# Designing a nanobody against a NIPSNAP domain protein

Our target is a NIPSNAP domain-containing protein from Alphaproteobacteria: MIVEMRIYTLSFGSMVRYFELYRNLGQAIQWRTLGSPLGYYATEVGDLNQIVHLWRYASFADRAARRSALWQDAGWLAFAEAISPIIMAQESRLMIDAPLTSPEAHE

Our starting nanobody, numbered sequentially along its chain: QVQLQESGGGLVQPGGSLRLSCAASGTIIKDNVMGWYRQAPGKERELVASILRSGTTVYAESVEGRFTISRDNVKNTLYLQMNSLKPEDTAMYYCRDFTSLSWGQGTQVTVSS

Backbone model:
């Protein structure tokens, strides 16, 4: 299992516009193609023009296949073009599960 | 205020062709991502084609090779040339401006034997 954290930095004042475009053009496509995100967030304090969203994949191969399917979708390509004027930067971190176990009731 | 007016729908036999038009006002379509959607009875609207700001065209797999999206920037009009029509292409067809998120009122396309 791997997790991808993606951070978009938007142009100043574009947060409302981004979510308007995302809800109308991109969200349904992305969620059916990648699965539901672990979380999808807008920055409230700090860097106020950032969006953070997290995705879980079974493997690197699963991520590659699902992202390839996403970027072959005509509606997704159109959405990406529609938001391109307000995207200033994108960052990605691919992460693995930390080597933790649930606390047990004994021992 | 953006207004989009579709026209060119009608009844056609399988294998036939139609050209849909979308006259736009209140926006300049050459600066926008534009798209054609369709909605069959009881189904959700689906994108069938879009034209990007660069002029690059993208298509749903179900229509690729049969449909062609284009625009006339002088007339501010979006087109969908639909060839080799099939009964499953029967739907109300809508154009959409991705900047304003406005829809047209739609034009009916019916493909029946």

Every structure and outcome here is a computed prediction, with no laboratory measurement behind it.

## 1. S50Y and T99H

We begin with two binder mutations. S50Y replaces a CDR2 serine that grazes target A74 and A78, and T99H replaces a CDR3 threonine whose backbone hydrogen-bonds to target R17.

With both in place, the nanobody is predicted to bind far worse, and it has no reliable pose. Perhaps tyrosine is too bulky here. The starting sequence remains our parent, the best design so far.

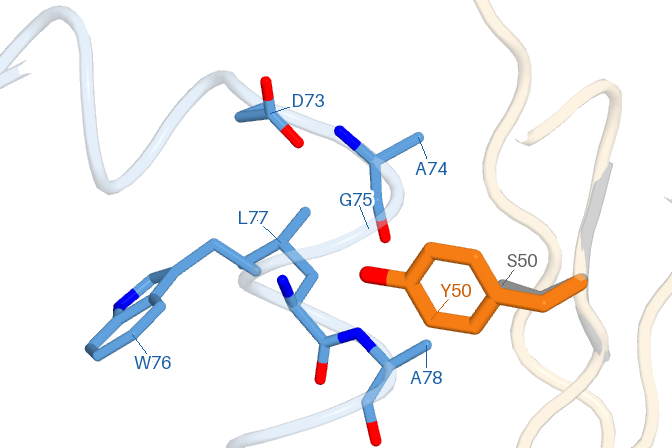
S50Y laid onto the parent's pose near target A74, L77 and A78, with the old side chain gray, the new one orange and target residues blue. In every panel, a dashed line is a polar contact in that particular model; some don't hold up in repeat predictions, and the text doesn't count them.

## 2. R53Q and F98D

R53Q removes a CDR2 arginine that salt-bridges target E81, hydrogen-bonds to its backbone and rests against P85. F98D replaces a CDR3 ring lying on target L25, A78 and A82.

These changes sharply decrease predicted affinity, leaving no credible pose. Losing a charge pair could be responsible, as could pushing a carboxylate onto a nonpolar patch.

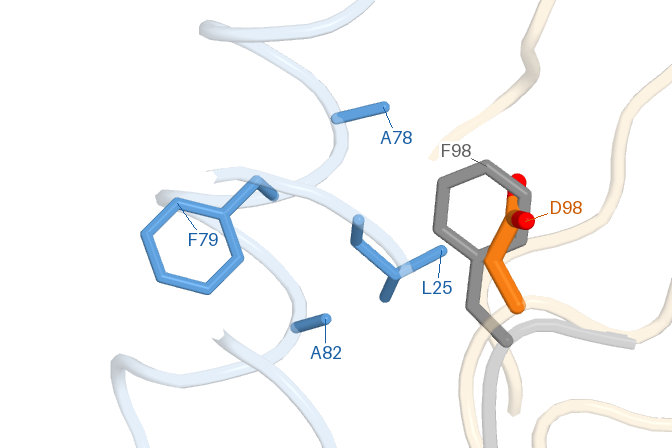
F98D laid onto the parent's pose, beside target L25, A78, F79 and A82.

## 3. R96S

In CDR3, R96 hydrogen-bonds to both the side chain and backbone of target N24. Modelled binding after R96S is far worse than the parent's, with no settled placement. Serine is presumably too short to reach N24.

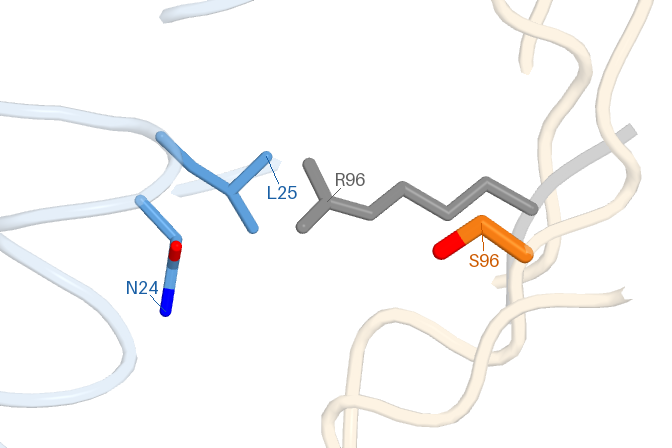
R96S beside target N24 and L25.

## 4. S50I and T99Y

Now S50I changes the serine skimming target A74 and A78, while T99Y changes the threonine bonded to target R17. Relative to the parent, we expect this design to bind worse.

The nanobody shifts. Its I50 meets target L25, Y99 has no steady partner, and framework L47 moves from target A74 to N24. Binder Y37 and S54 gain hydrogen bonds to target E20 and E81, respectively, but binder V33 and R53 each lose a contact with E81. The trade appears unfavorable.

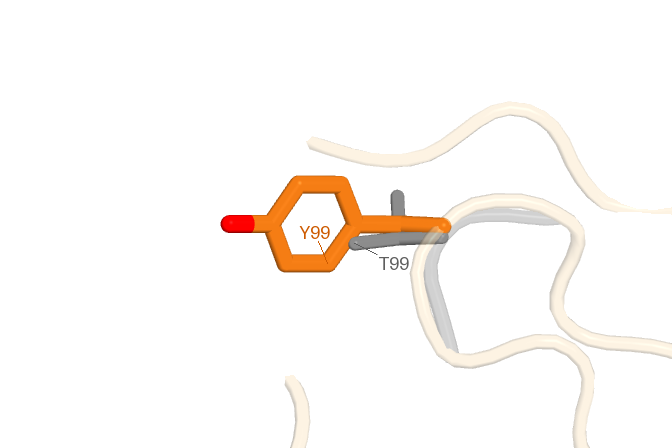
T99Y, with the parent laid onto the new pose and no target residue close enough to draw.

## 5. V33T and T99I

V33T adds polarity where CDR1 leans on target A78 and E81, and T99I alters the residue bonded to target R17. As a result, predicted affinity decreases.

Binder T33 hydrogen-bonds to E81, and I99 keeps the backbone bond. The new polar contact may not repay the lost valine packing, though we cannot separate the mutations.

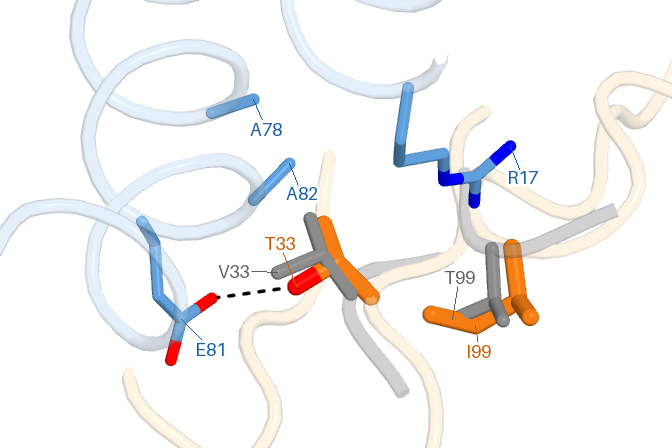
V33T and T99I with target R17, A78, E81 and A82.

## 6. S50N and S100T

S50N puts an amide at the light contact with target A74 and A78. S100T adds a methyl group to a CDR3 serine that brushes target R17.

With these in place, the nanobody is expected to bind far worse. No dependable pose emerges, and such faint original contacts do not explain so large a loss.

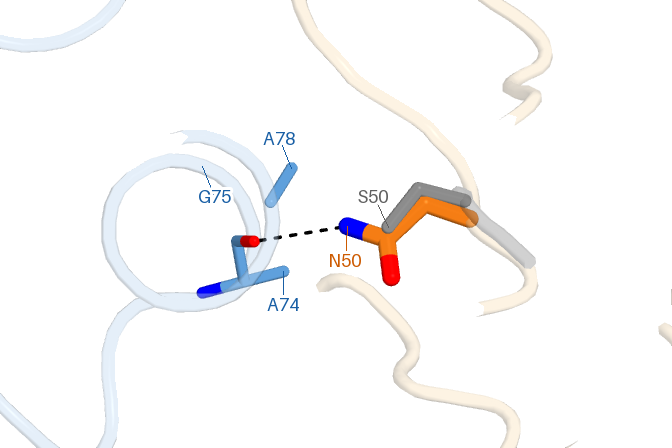
S50N near target A74, G75 and A78.

## 7. R53I

What if we change only the arginine that grips target E81 and touches P85? Within the binder, R53I greatly decreases computed affinity and leaves the pose uncertain. Isoleucine offers neither charge nor side-chain hydrogen bonds, which suggests that nonpolar bulk cannot stand in for arginine.

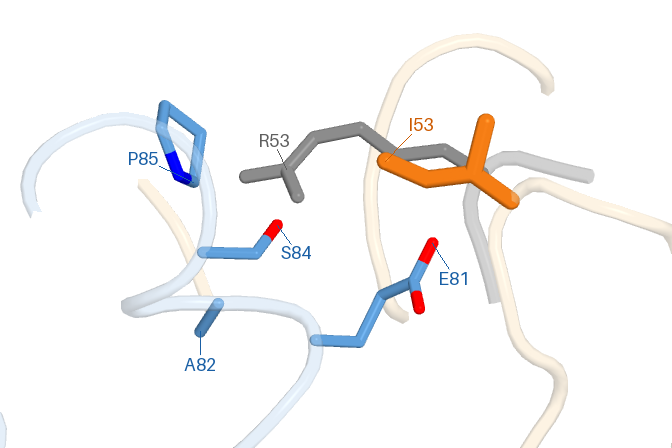
R53I beside target E81, S84 and P85.

## 8. T99H

Next comes T99H alone, at the backbone contact with target R17. Predicted binding is on par with that of the parent, which we keep.

Binder H99 preserves the bond, as a backbone interaction allows, and R53 gains one to target S84. Looking back, this points to S50Y as the likelier problem in design 1.

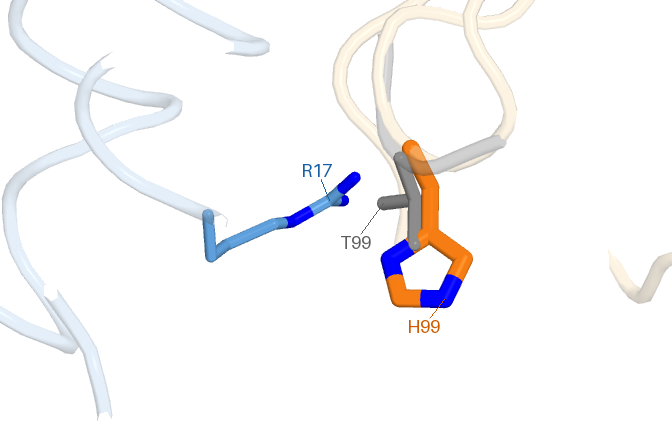
T99H beside target R17.

## 9. Y59N and S100I

Y59N removes a CDR2 ring that only skims target A74, and S100I enlarges the serine grazing target R17. Relative to the parent, this design is predicted to bind far worse, with no trustworthy pose.

The contacts offer little explanation. Both designs that alter binder S100 fare badly, but each carries a second mutation.

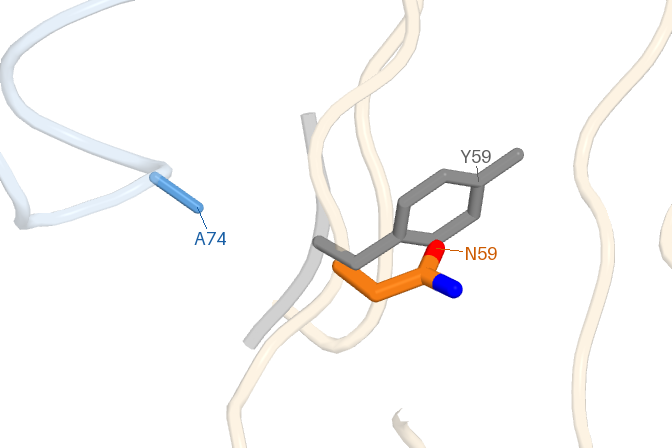
Y59N near target A74.

## 10. V58G and T99A

V58G removes a CDR2 side chain resting on target A74 and L77, while T99A trims the residue bonded to target R17. As a result, modelled affinity increases, and this becomes our parent.

Binder G58 hardly reaches A74, A99 keeps its backbone bond, and R53 gains a hydrogen bond to target S84. Smaller side chains may let the loops settle better. The S84 bond alone seems insufficient, since design 8 has it too.

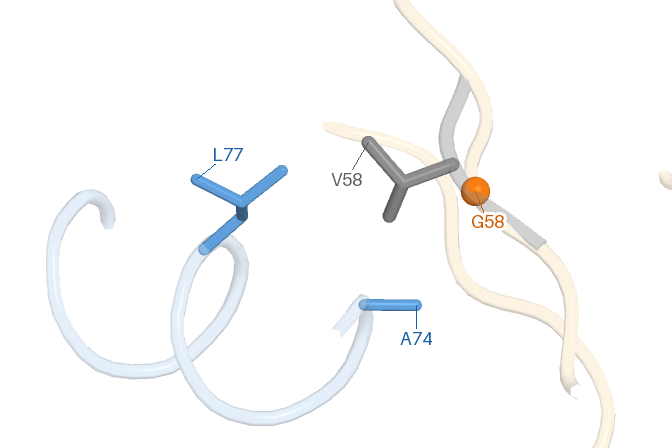
V58G beside target A74 and L77.

## 11. N32T and T57P

N32T in CDR1 and T57P in CDR2 both change residues with no lasting target contact. With the pair in place, the nanobody is predicted to bind better, so we carry both forward.

Neither new residue makes steady contact, but the backbone of binder R53 gains a hydrogen bond to target E81. The effect may come through loop shape, since proline restricts the backbone, although neither mutation is tested alone.

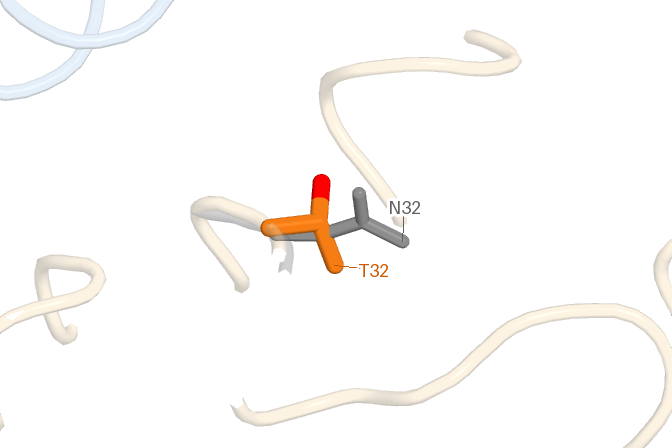
N32T, with no target residue near enough to draw.

## 12. V33R and R53H

V33R puts a long, charged side chain where valine meets target A78 and E81. R53H replaces the arginine now bonded to target E81 and S84.

Together they steeply decrease predicted affinity, and no clear pose remains. Arginine may crowd the valine's site, while histidine, shorter and mostly neutral, probably cannot maintain the salt bridge.

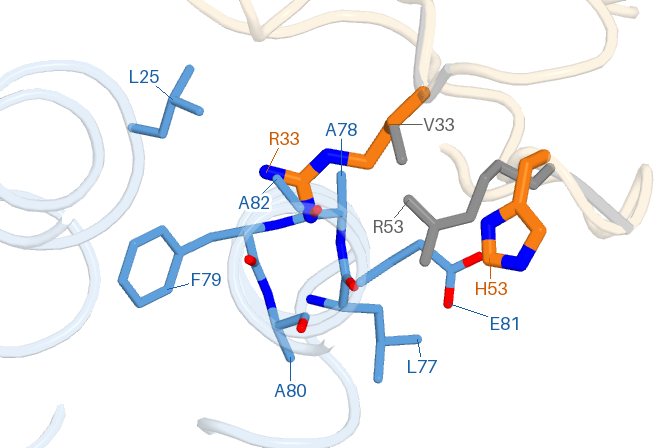
R53H and V33R laid onto the parent's pose, near target L25, A78, E81 and A82.

## 13. R53A

R53A cuts that same partner of target E81 and S84 down to a methyl group. Computed binding afterward is worse than the parent's. Binder A53 merely brushes E81, so the missing salt bridge and hydrogen bonds are the likely cost.

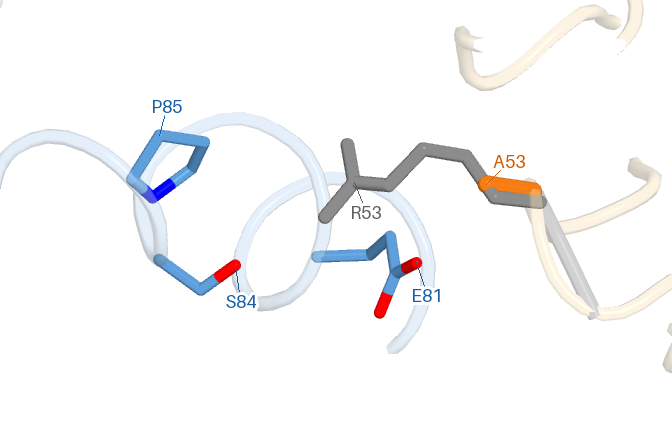
R53A with target E81, S84 and P85.

## 14. R53Y and F98W

R53Y offers target E81 and S84 a phenol in place of arginine, and F98W enlarges the ring on target L25, A78 and A82. Relative to the parent, we expect far worse binding.

There is no convincing pose to inspect. Tyrosine lacks the positive charge, and tryptophan may also overfill its patch.

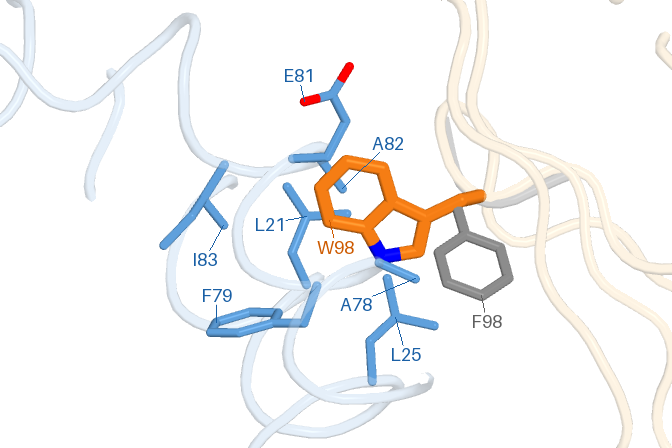
F98W laid onto the parent's pose, among target L21, L25, A78 and A82.

## 15. F98M

F98M exchanges the ring on target L25, A78 and A82 for a flexible, nonpolar chain. As a result, predicted affinity increases, and we have a new parent.

Binder M98 still touches L25 and A78, while binder V33 picks up A82 and L52 lets go of A78. Methionine plausibly keeps the patch covered while adapting more readily to the helical surface.

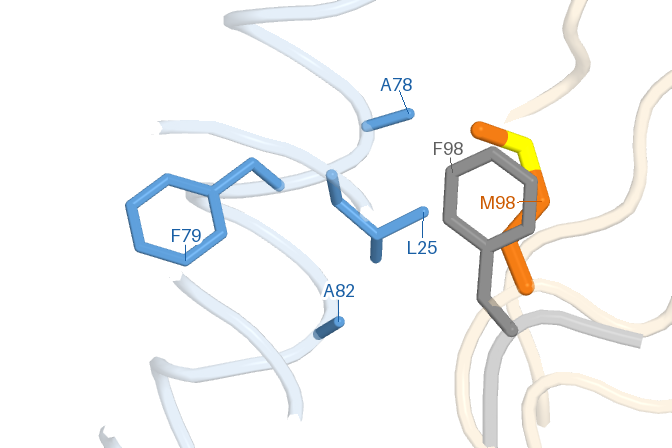
F98M against target L25, A78, F79 and A82.

## 16. R96G and L101R

R96G removes an arginine that now only grazes target N24 and L25. L101R replaces a CDR3 leucine nestled against target E20, L21, N24 and L25.

With both in place, modelled binding is far worse and the pose is unresolved. A charge may spoil the leucine's packing, even with E20 nearby, and glycine may loosen the loop.

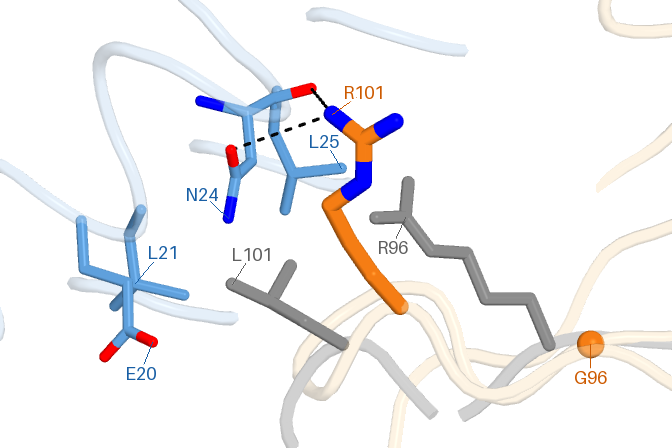
L101R and R96G with target E20, L21, N24 and L25.

## 17. L52K and R53M

L52K adds a charge where a CDR2 leucine leans on target E81, while R53M replaces the arginine holding E81 and S84. These changes greatly decrease expected affinity, leaving no reliable placement.

A neighboring lysine apparently cannot replace the arginine's geometry, although losing the leucine may also matter.

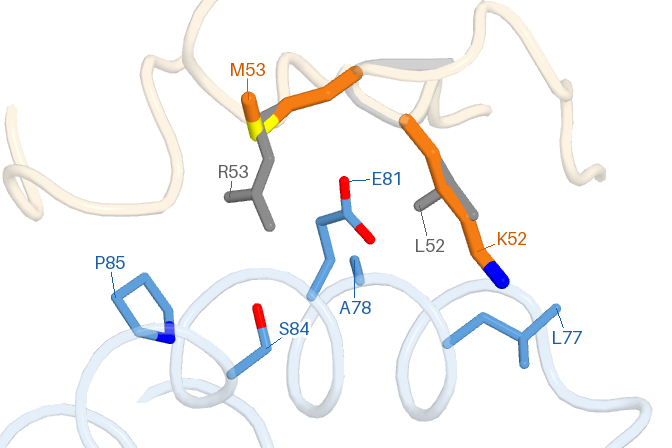
R53M and L52K laid onto the parent's pose, near target L77, E81 and S84.

## 18. S50I

Binder S50 now hydrogen-bonds to the backbone of target A74, and S50I removes its hydroxyl. Predicted binding is about level with the parent's, so serine stays.

Binder I50 lies against target A74, L77 and A78, and that packing seems to offset the lost bond.

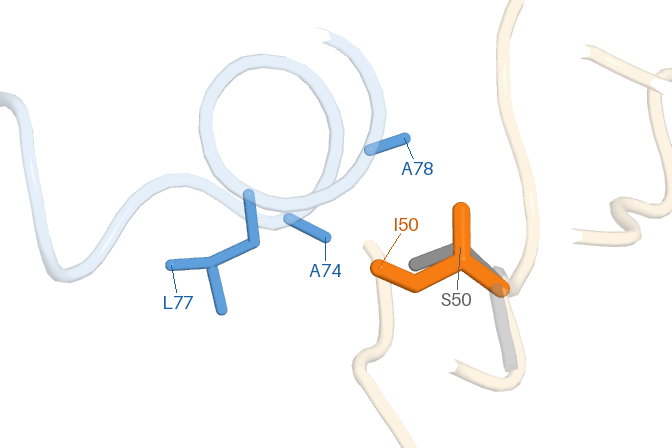
S50I beside target A74, L77 and A78.

## What this target wants

Our best is design 15, which carries N32T, T57P, V58G, F98M and T99A. Its interface is confidently modelled, and it is predicted to bind far better than the start.

Its sequence: QVQLQESGGGLVQPGGSLRLSCAASGTIIKDTVMGWYRQAPGKERELVASILRSGTPGYAESVEGRFTISRDNVKNTLYLQMNSLKPEDTAMYYCRDMASLSWGQGTQVTVSS

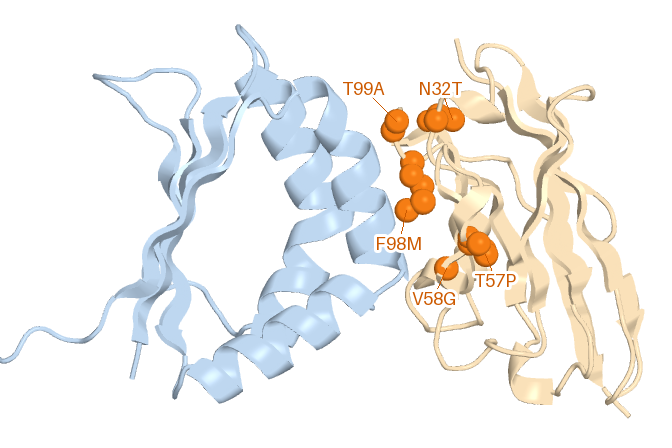
The final complex, with the target pale blue, the binder pale orange and side chains that differ from the start as orange spheres.

The predictions favor arginine at binder position 53, bonded to target E81 and S84. Every design that replaces it loses ground. They also favor moderately sized nonpolar side chains against the target's helices: binder V33 on A78, E81 and A82, binder M98 on L25 and A78, and binder L101 on E20, L21, N24 and L25. Binder L47 and L52 add packing against target A74 and E81, respectively.

Binder position 99 holds target R17 through its backbone and accepts alanine or histidine, while position 50 accepts serine or isoleucine. G58 with A99, and T32 with P57, are supported only as pairs.

The predictions favor keeping binder R96, despite its light final contact. More tentatively, because the evidence comes from double mutations, they argue against charges at binder positions 33, 52, 98 and 101, changes to Y59 or S100, tyrosine or asparagine at 50, and tryptophan at 98.